Client: My target is guanylate kinase from Entamoeba: MGKYQVLVLFGPSGAGKSTIMHHLMEKFPGKFSFSISHTTRKPRGKEQNGVDYYFIEEEEMKKMIEEDKFIEHAHVHTAFYGTSKMEIERIANNNQIAILDIDLQGSRQIRGKVAAFFLFIAPPSMEILEQRLRSRGTETEEQVQVRLKNALIEMEGEKEADAVVVNNVFTEGYGKIDEIIEKNLF

The starting design is a nanobody: EVQLVESGGGLVKPGGSLRLSCAASGFSIRYWELAWFRQAPGKEREFVSAISHTGITDYVDSVKGRFTISRDNAKNSLYLQMNSLRAEDTAVYYCAARSPFSYDPFEGYYWGQGTLVTVSS

In silico complex, binder last:
């Protein structure tokens, strides 16, 4: 249908990627689908295989990585996560675009593997990003400094993106984001 | 901005009931994982209950059978029905939300300001 199979949202933690992702799901009903990731972590509570994640053993994950079954994968804390090529094809076969909320490392892995549009979500400033990170109230000063350091690394992704949006949703709404999506993906 | 506002806390005798509400604004909760956490004075914030975007629930053992989490996506709200309350349930209760579709290790919960529940004779 369109020229892209994947919309990649990337940028630093605290920039608002998740809220933008969910907004786009609501604004453009039927156009986007969440991707069901593979993971080696165990289900939490009553999470269901094939609904929340594809829960697999570490040995199967390593085999799939070696067989190049993923467009991106990462080790996060004590578990592996990955977005499979099969999942992207499933979504494309339903005439939808897979929407992914990932980090800079994941965005770089995807390049050249699928037709993807890369949208970088920037905070209004690093000062505002710091303020947002500190307002969560659950982290030590050391944890905040680690997140700020990682955010500076993630900001390097801005120059790698197809489009950049400064997240001023509270003051400007979603209009600019919606225009970029409509112009480039529809 | 994303906001979560809790209400329904108060003073209640042991064995009593309360219903907590959490109203979300600035985003739709439809695809979000929602949770309740609580923090007693001098203690760390602890998990109480969660409900997935598909309606799957989870509870800490100490509240199973007494607390019921629910969501109403049309009203953009999360609820916690608390029955058979005990003194140890005394805490500030926090509404929380996160996207289940991000595994960015630095993406966490968005938090409400909390509502105080006191269970006392």
């Amino acid at each position: 249908m369109g020229k892209y199979q994947v919309l990649v949202l990337f940028g630093p933690s605290g920039a608002g990627k998740s809220t933008i992702m969910h907004h786009l799901m609501e604004k453009f009903p039927g156009k986007f689908s969440f991707s069901i990731s593979h993971t080696t972590r165990k289900p939490r509570g009553k999470e269901q295989n094939g609904v929340d994640y594809y829960f697999i053993e570490e040995e199967e994950m390593k085999k799939m990585i070696e067989e190049d079954k993923f467009i991106e994968h990462a080790h996060v804390h004590t578990a592996f996560y990955g977005t499979s090529k099969m999942e992207i094809e499933r979504i494309a076969n339903n005439n939808q675009i897979a929407i992914l909320d990932i980090d800079l490392q994941g965005s770089r892995q995807i390049r050249g593997k699928v037709a993807a549009f890369f949208l970088f979500i920037a905070p209004p400033s690093m000062e505002i990003l710091e303020q947002r990170l500190r307002s969560r109230g659950t982290e030590t000063e050391e944890q905040v400094q680690v997140r700020l350091k990682n955010a500076l690394i993630e900001m390097e992704g801005e120059k790698e993106a197809d489009a950049v949006v400064v997240n001023n949703v509270f003051t400007e709404g979603y209009g600019k984001i919606d225009e970029i999506i409509e112009k480039n993906l529809f | 901005e994303v906001q979560l506002v809790e209400s329904g806390g108060g003073l209640v005798k042991p064995g009593g009931s309360l219903r907590l509400s959490c109203a979300a604004s600035g985003f739709s909760i439809r695809y979000w994982e929602l949770a309740w956490f609580r923090q007693a004075p001098g203690k760390e914030r602890e998990f109480v209950s969660a409900i997935s975007h598909t309606g799957i629930t989870d509870y800490v053992d100490s509240v199973k059978g007494r607390f019921t989490i629910s969501r109403d996506n049309a009203k953009n709200s999360l609820y916690l029905q608390m029955n058979s309350l005990r003194a140890e349930d005394t805490a500030v209760y926090y509404c929380a939300a996160r996207s289940p579709f991000s595994y960015d290790p630095f993406e966490g919960y968005y938090w409400g300001q909390g509502t105080l529940v006191t269970v006392s004779s």

How does it sit?

Consultant: The structures and binding changes here are all computed, with no measurement behind them. Numbering is sequential along each chain, not an antibody scheme. The binder's CDR3 reaches among target residues K17, E72, V76 and D101, while CDR1 lies against the helix carrying target S18, T19 and H22. CDR2 meets the loop around target K46.

Client: Each mutant builds on the running best, initially this design. Binder W32 packs against that helix and hydrogen-bonds to target H22, while Y103 bonds to target E72. Following W32R and Y103N, how does binding compare?

Consultant: It is predicted to be far worse, with no reliable pose. Losing aromatic packing may be responsible, but the two mutations cannot be judged separately.

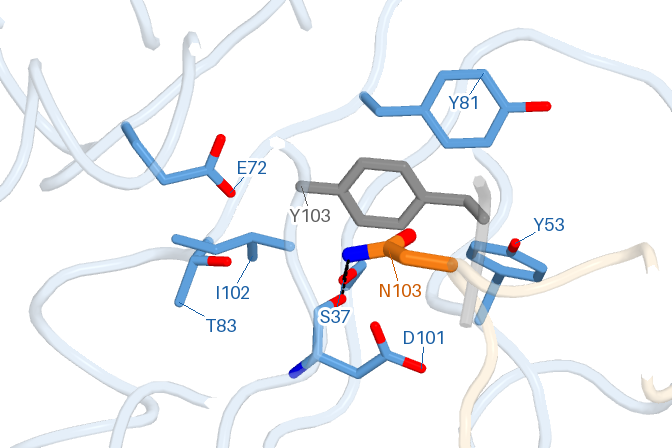
Y103N near target E72 and Y81, with the old side chain gray, the new one orange and target residues blue. Each close-up shows one of several predicted models, with close polar atoms joined by dashes; only those that persist from model to model count as bonds in the text.

Client: In CDR1, Y31 rests against target H22, M25 and F34, next to W32 on the helix. How would Y31V with W32S change the interaction?

Consultant: They would be expected to weaken it greatly. No convincing placement emerges, perhaps because these small side chains cannot cover the helix as the rings do.

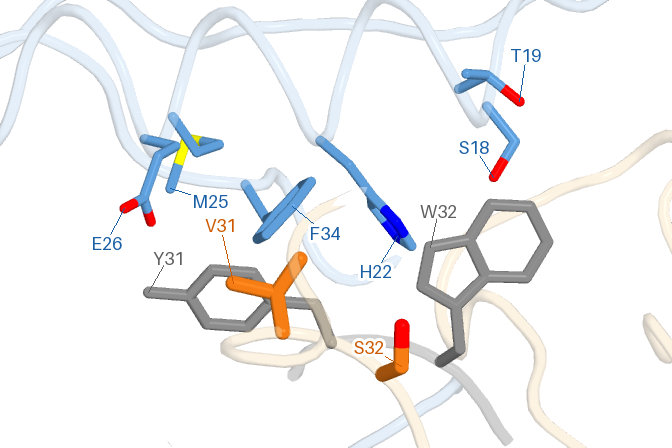
Y31V and W32S beside target T19, H22, M25 and F34.

Client: Binder T54 grazes target V51, and S102 sits against target D101. Should the T54E, S102A mutant be considered a downgrade?

Consultant: Yes, a large predicted downgrade, without a dependable pose. Either removing the hydroxyl near target D101 or adding a charge to CDR2 could be the cause.

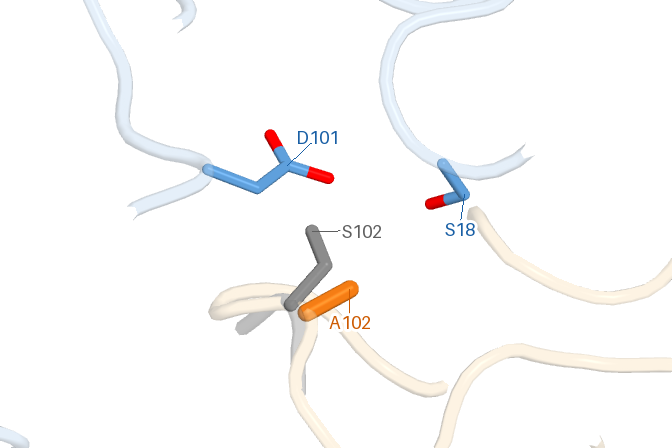
S102A near target S18 and D101.

Client: Does S102Y alone, at that same contact with target D101, bind more tightly than the running best?

Consultant: No, far less tightly in the prediction, and its placement is uncertain. A bulky ring probably fits poorly where serine sits.

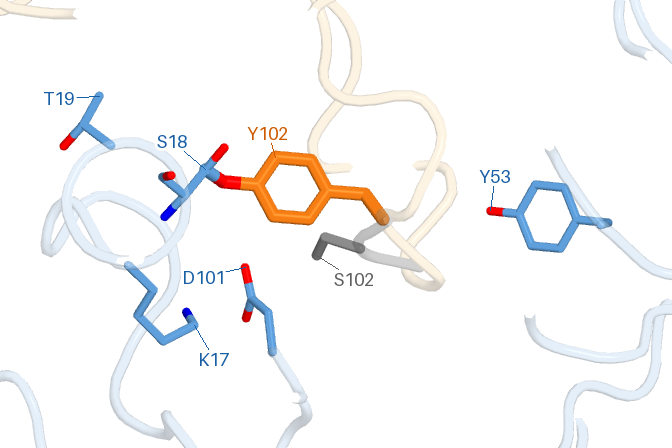
S102Y among target K17, S18, Y53 and D101.

Client: Binder Y31 and F101 both touch target H22 and F34, and D104 forms a salt bridge with target K17. Is binding diminished with Y31R, F101L and D104N?

Consultant: Yes, predicted binding is greatly diminished, with no trustworthy pose. Aromatic packing and a charge pair are removed together, and either loss might matter.

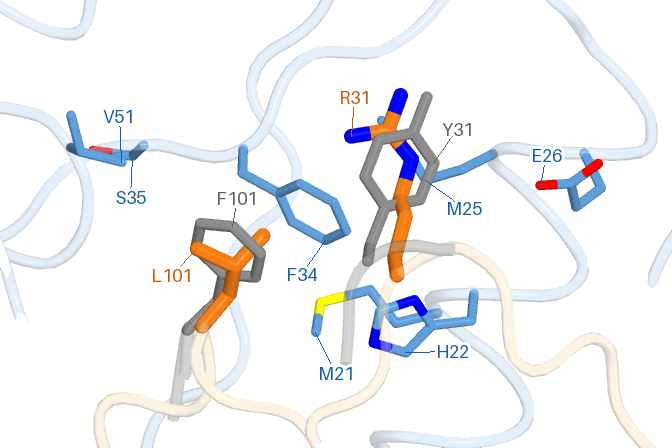
F101L and Y31R near target H22, M25 and F34.

Client: In CDR3, S99 touches and hydrogen-bonds to target H22. Does S99N make the association less stable?

Consultant: No, the modelled association becomes more stable. N99 keeps that bond and adds hydrogen bonds to target S18 and D101, although binder F101 loses contact with target H22. The longer amide, both a donor and an acceptor, seems to link polar groups that serine cannot span. S99N is carried forward.

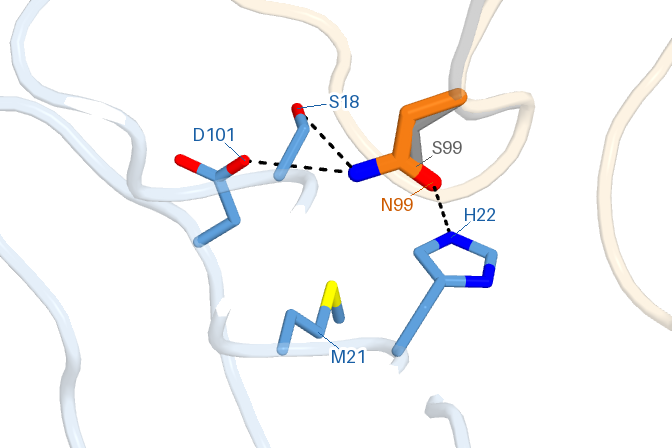
S99N with target S18, H22 and D101.

Client: Binder S102 still lies against target D101. Following S102K, how does the mutant compare with the running best?

Consultant: It is predicted to bind worse. The lysine forms a salt bridge with target D101 but approaches the positive target K17, and binder N99 loses its bond to target D101. Those costs may outweigh the new pairing.

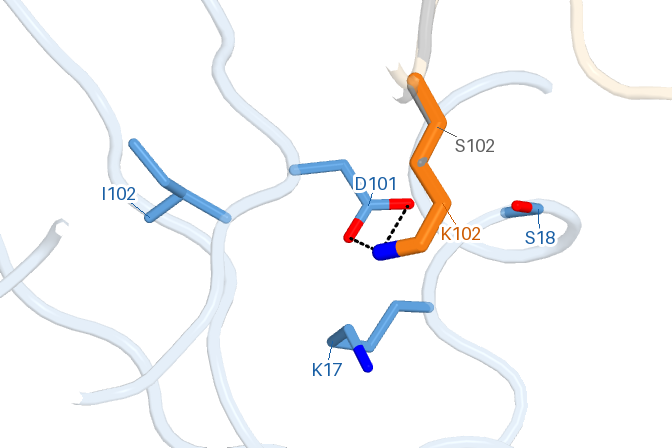
S102K near target K17 and D101.

Client: Binder G108 only brushes target R136. How would G108T change the interaction?

Consultant: It likely wouldn't change predicted binding. Threonine merely skims target R136, E139 and R147, which suggests a peripheral position. A salt bridge appears between binder E107 and target R136 without evident benefit, and the mutation is not kept.

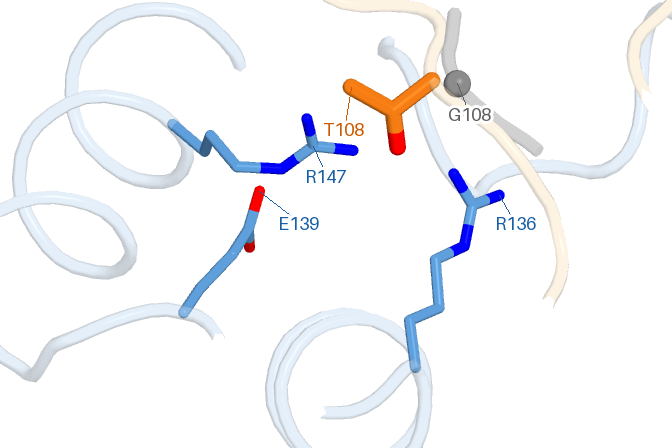
G108T near target R136, E139 and R147.

Client: Binder N99 bonds to target S18, H22 and D101, while E107 lightly touches target K17 and R136. Is N99H with E107Q a downgrade?

Consultant: Yes, a severe one as computed, with no credible pose. Histidine may be unable to reproduce asparagine's bonds, though the lost negative charge could also contribute.

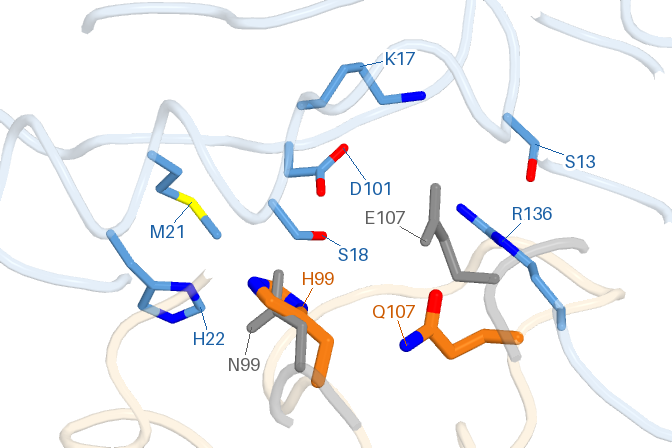
N99H and E107Q among target K17, S18, H22, D101 and R136.

Client: Binder W32 covers target S18, T19 and H22, and D58 just reaches target G45. Does the W32Q, D58Y mutant bind more tightly?

Consultant: No, it is expected to bind far less tightly, and it finds no clear placement. Each replacement of W32 has gone this way, suggesting that its broad ring matters, although each comes with another mutation.

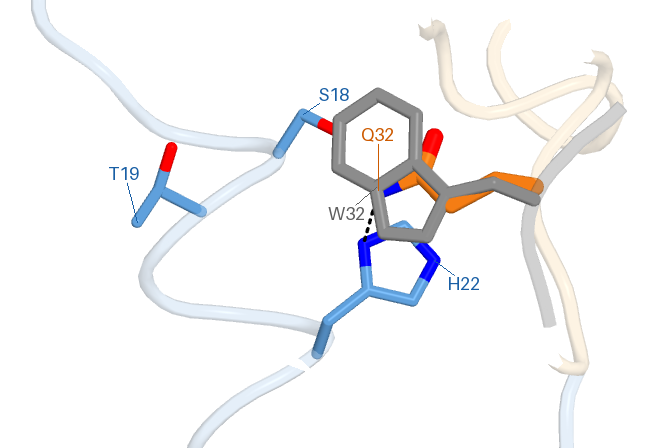
W32Q beside target S18, T19 and H22.

Client: Binder I56 leans on target K46. F106 contacts target V146, R147 and N150, with backbone bonds to target S13 and R147. Is binding diminished with I56G and F106Y?

Consultant: No, predicted binding is enhanced, and both enter the running best. G56 hardly reaches target K46, while Y106 keeps the backbone bonds and rests on target N150. Elsewhere, binder Y103 gains a bond to the target S35 backbone, and E107 pairs with target R136. The mutated residues themselves lose packing, so their contacts do not explain the gain.

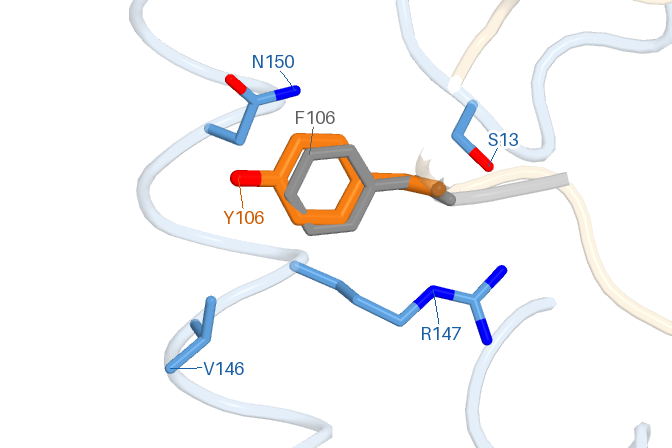
F106Y near target S13, V146, R147 and N150.

Client: Binder Y103 now bonds to target S35, S37 and D101. Y31 touches target H22 and F34, and D104 pairs with target K17. Do Y31Q, Y103N and D104H make the association less stable?

Consultant: Yes, it becomes less stable in the model. Q31 retains only target F34, and N103 still bonds to target S37 and D101. H104 trades the salt bridge for hydrogen bonds to target E72 and D103, and binder Y106 loses its backbone bonds. The missing charge pair is one plausible cause among several.

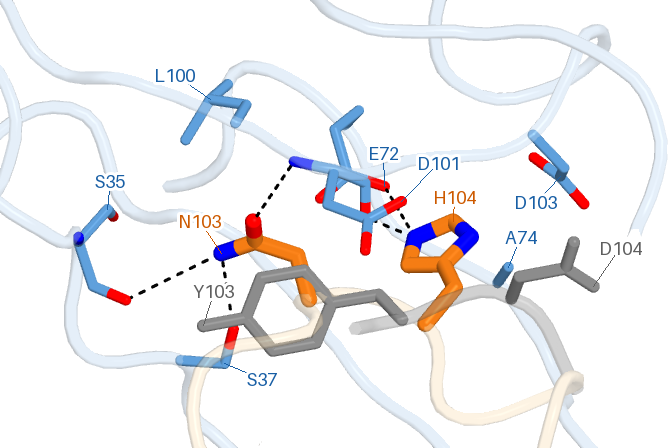
Y103N and D104H with target S37, E72, D101 and D103.

Client: Binder G56 grazes target K46, D58 lies against target G45 and K46, and Y109 brushes target R136. Following G56E, D58Y and Y109D, how does binding compare?

Consultant: It is computed to be far worse. The new acids scarcely touch the target, and Y58 rests on target G45. The binder shifts, and its N99 and Y103 lose bonds to target D101, so changes at the edge may be unsettling the centre.

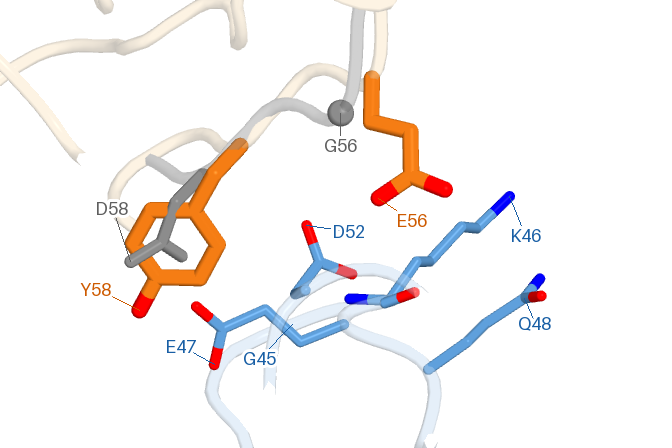
D58Y and G56E beside target G45, K46 and Q48.

Client: Binder F101 nestles against target M21 and F34. How would F101L change the interaction?

Consultant: It would sharply weaken predicted binding, leaving no reliable pose. Leucine is also hydrophobic, so this patch probably needs the size or flat face of the ring.

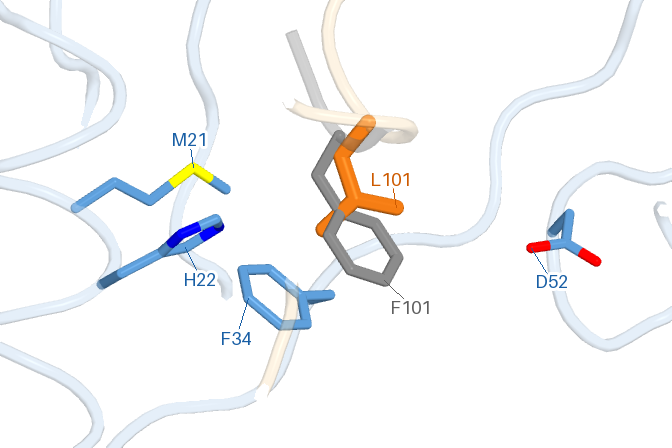
F101L near target M21 and F34.

Client: Binder S102 bonds to target D101, Y103 to target S35, S37 and D101, and the Y106 backbone to target S13 and R147. Should the S102T, Y103Q, Y106F mutant count as a downgrade?

Consultant: No, it is a predicted upgrade and becomes the running best. T102 bonds to both the side chain and backbone of target D101. Q103 keeps tyrosine's bonding partners, adds a bond to that same backbone and packs against target L100 and I102. Binder D104 also pairs backbone to backbone with target D101, while the restored F106 makes only glancing contact. A closer fit along this stretch may explain the gain, though no single mutation can be credited.

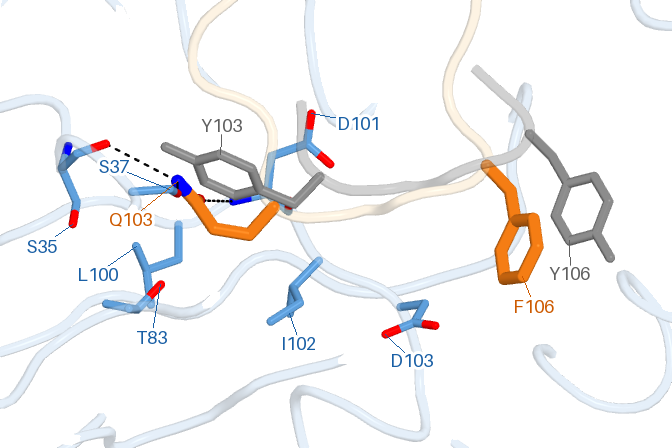
Y103Q and Y106F with target S35, S37, L100, D101, I102 and D103.

Client: With binder Q103 bonded to target S35, S37 and D101, does Q103R bind more tightly?

Consultant: No, less tightly according to the prediction. Arginine forms a salt bridge with target E72 and bonds to target S37, G82 and T83, but binder N99, T102 and D104 each lose a bond to target D101. Accommodating the longer side chain appears to draw the loop away.

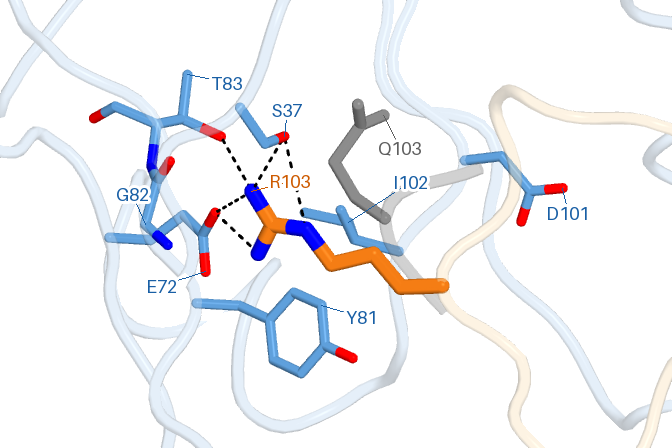
Q103R among target S37, E72, G82 and T83.

Client: Binder T54 has no lasting contact, T102 bonds to target D101, and D104 pairs with target K17. Is binding diminished with T54Y, T102Y and D104Y?

Consultant: Yes, modelled binding is greatly diminished. Y54 bonds to target K46 and D52, and Y104 to target E72, but the salt bridge is gone and Y102 only rests against target D101. The new contacts probably cannot repay those losses, which fits the result for S102Y.

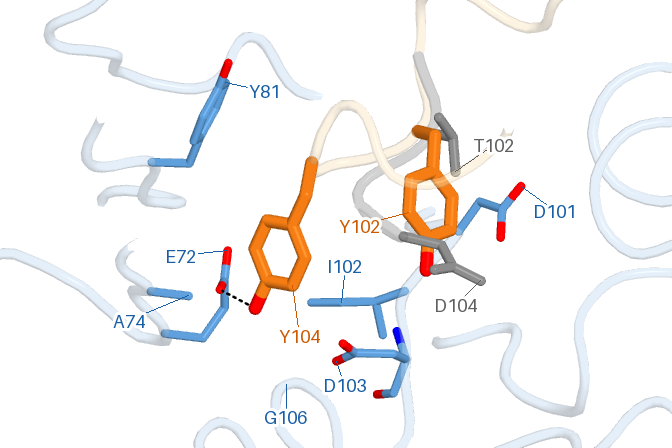
D104Y and T102Y near target E72, D101 and D103, with the old binder laid onto the new pose.

Client: Binder F101 contacts target M21 and F34, and Q103 bonds to target S35, S37 and D101. Do F101M and Q103Y make the association less stable?

Consultant: Yes, it is predicted to be far less stable. M101 touches the same partners, but the pose shifts and Y103 turns to target E72, V76 and Y81. Binder D104 loses its salt bridge, and both it and T102 lose bonds to the target D101 backbone. Earlier running bests tolerate Y103, which casts suspicion on methionine without isolating it.

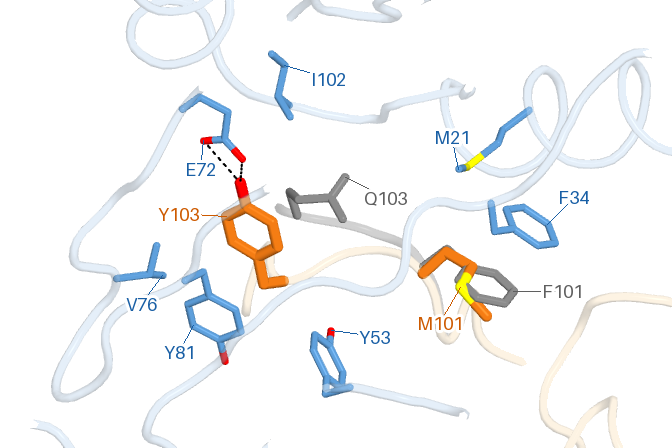
Q103Y and F101M near target M21, F34, E72 and Y81, with the old binder laid onto the new pose.

Client: Which design is best overall?

Consultant: The one carrying I56G, S99N, S102T and Y103Q, with binder position 106 back to phenylalanine. It is predicted to bind far better than the start, with moderate confidence in the interface. Its sequence is: EVQLVESGGGLVKPGGSLRLSCAASGFSIRYWELAWFRQAPGKEREFVSAISHTGGTDYVDSVKGRFTISRDNAKNSLYLQMNSLRAEDTAVYYCAARNPFTQDPFEGYYWGQGTLVTVSS

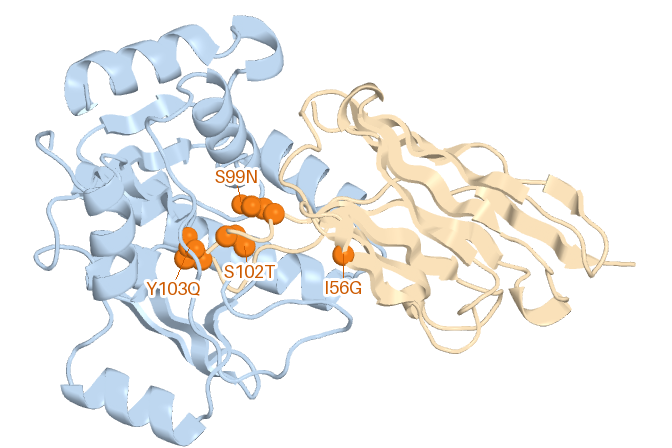
The whole final complex, with the target pale blue, the binder pale orange and side chains that differ from the start as orange spheres.

Client: So what does this target want from a binder?

Consultant: The predictions favor a CDR3 that hydrogen-bonds closely around target D101, flanked by aromatic packing. Single mutations give the clearest support: asparagine at binder 99, linking target S18, H22 and D101, and phenylalanine at binder 101, against target M21 and F34. Combined mutations also point to a small hydroxyl side chain at binder 102, glutamine at 103, aspartate at 104 facing target K17, and tryptophan at 32 on the target helix.

They disfavor tyrosine or lysine at binder 102, arginine at 103, and removing the rings at 32 and 101. Binder positions 56, 106 and 108 look more tolerant. Above all, they favor preserving the bonds around target D101 over gaining a salt bridge that disturbs them.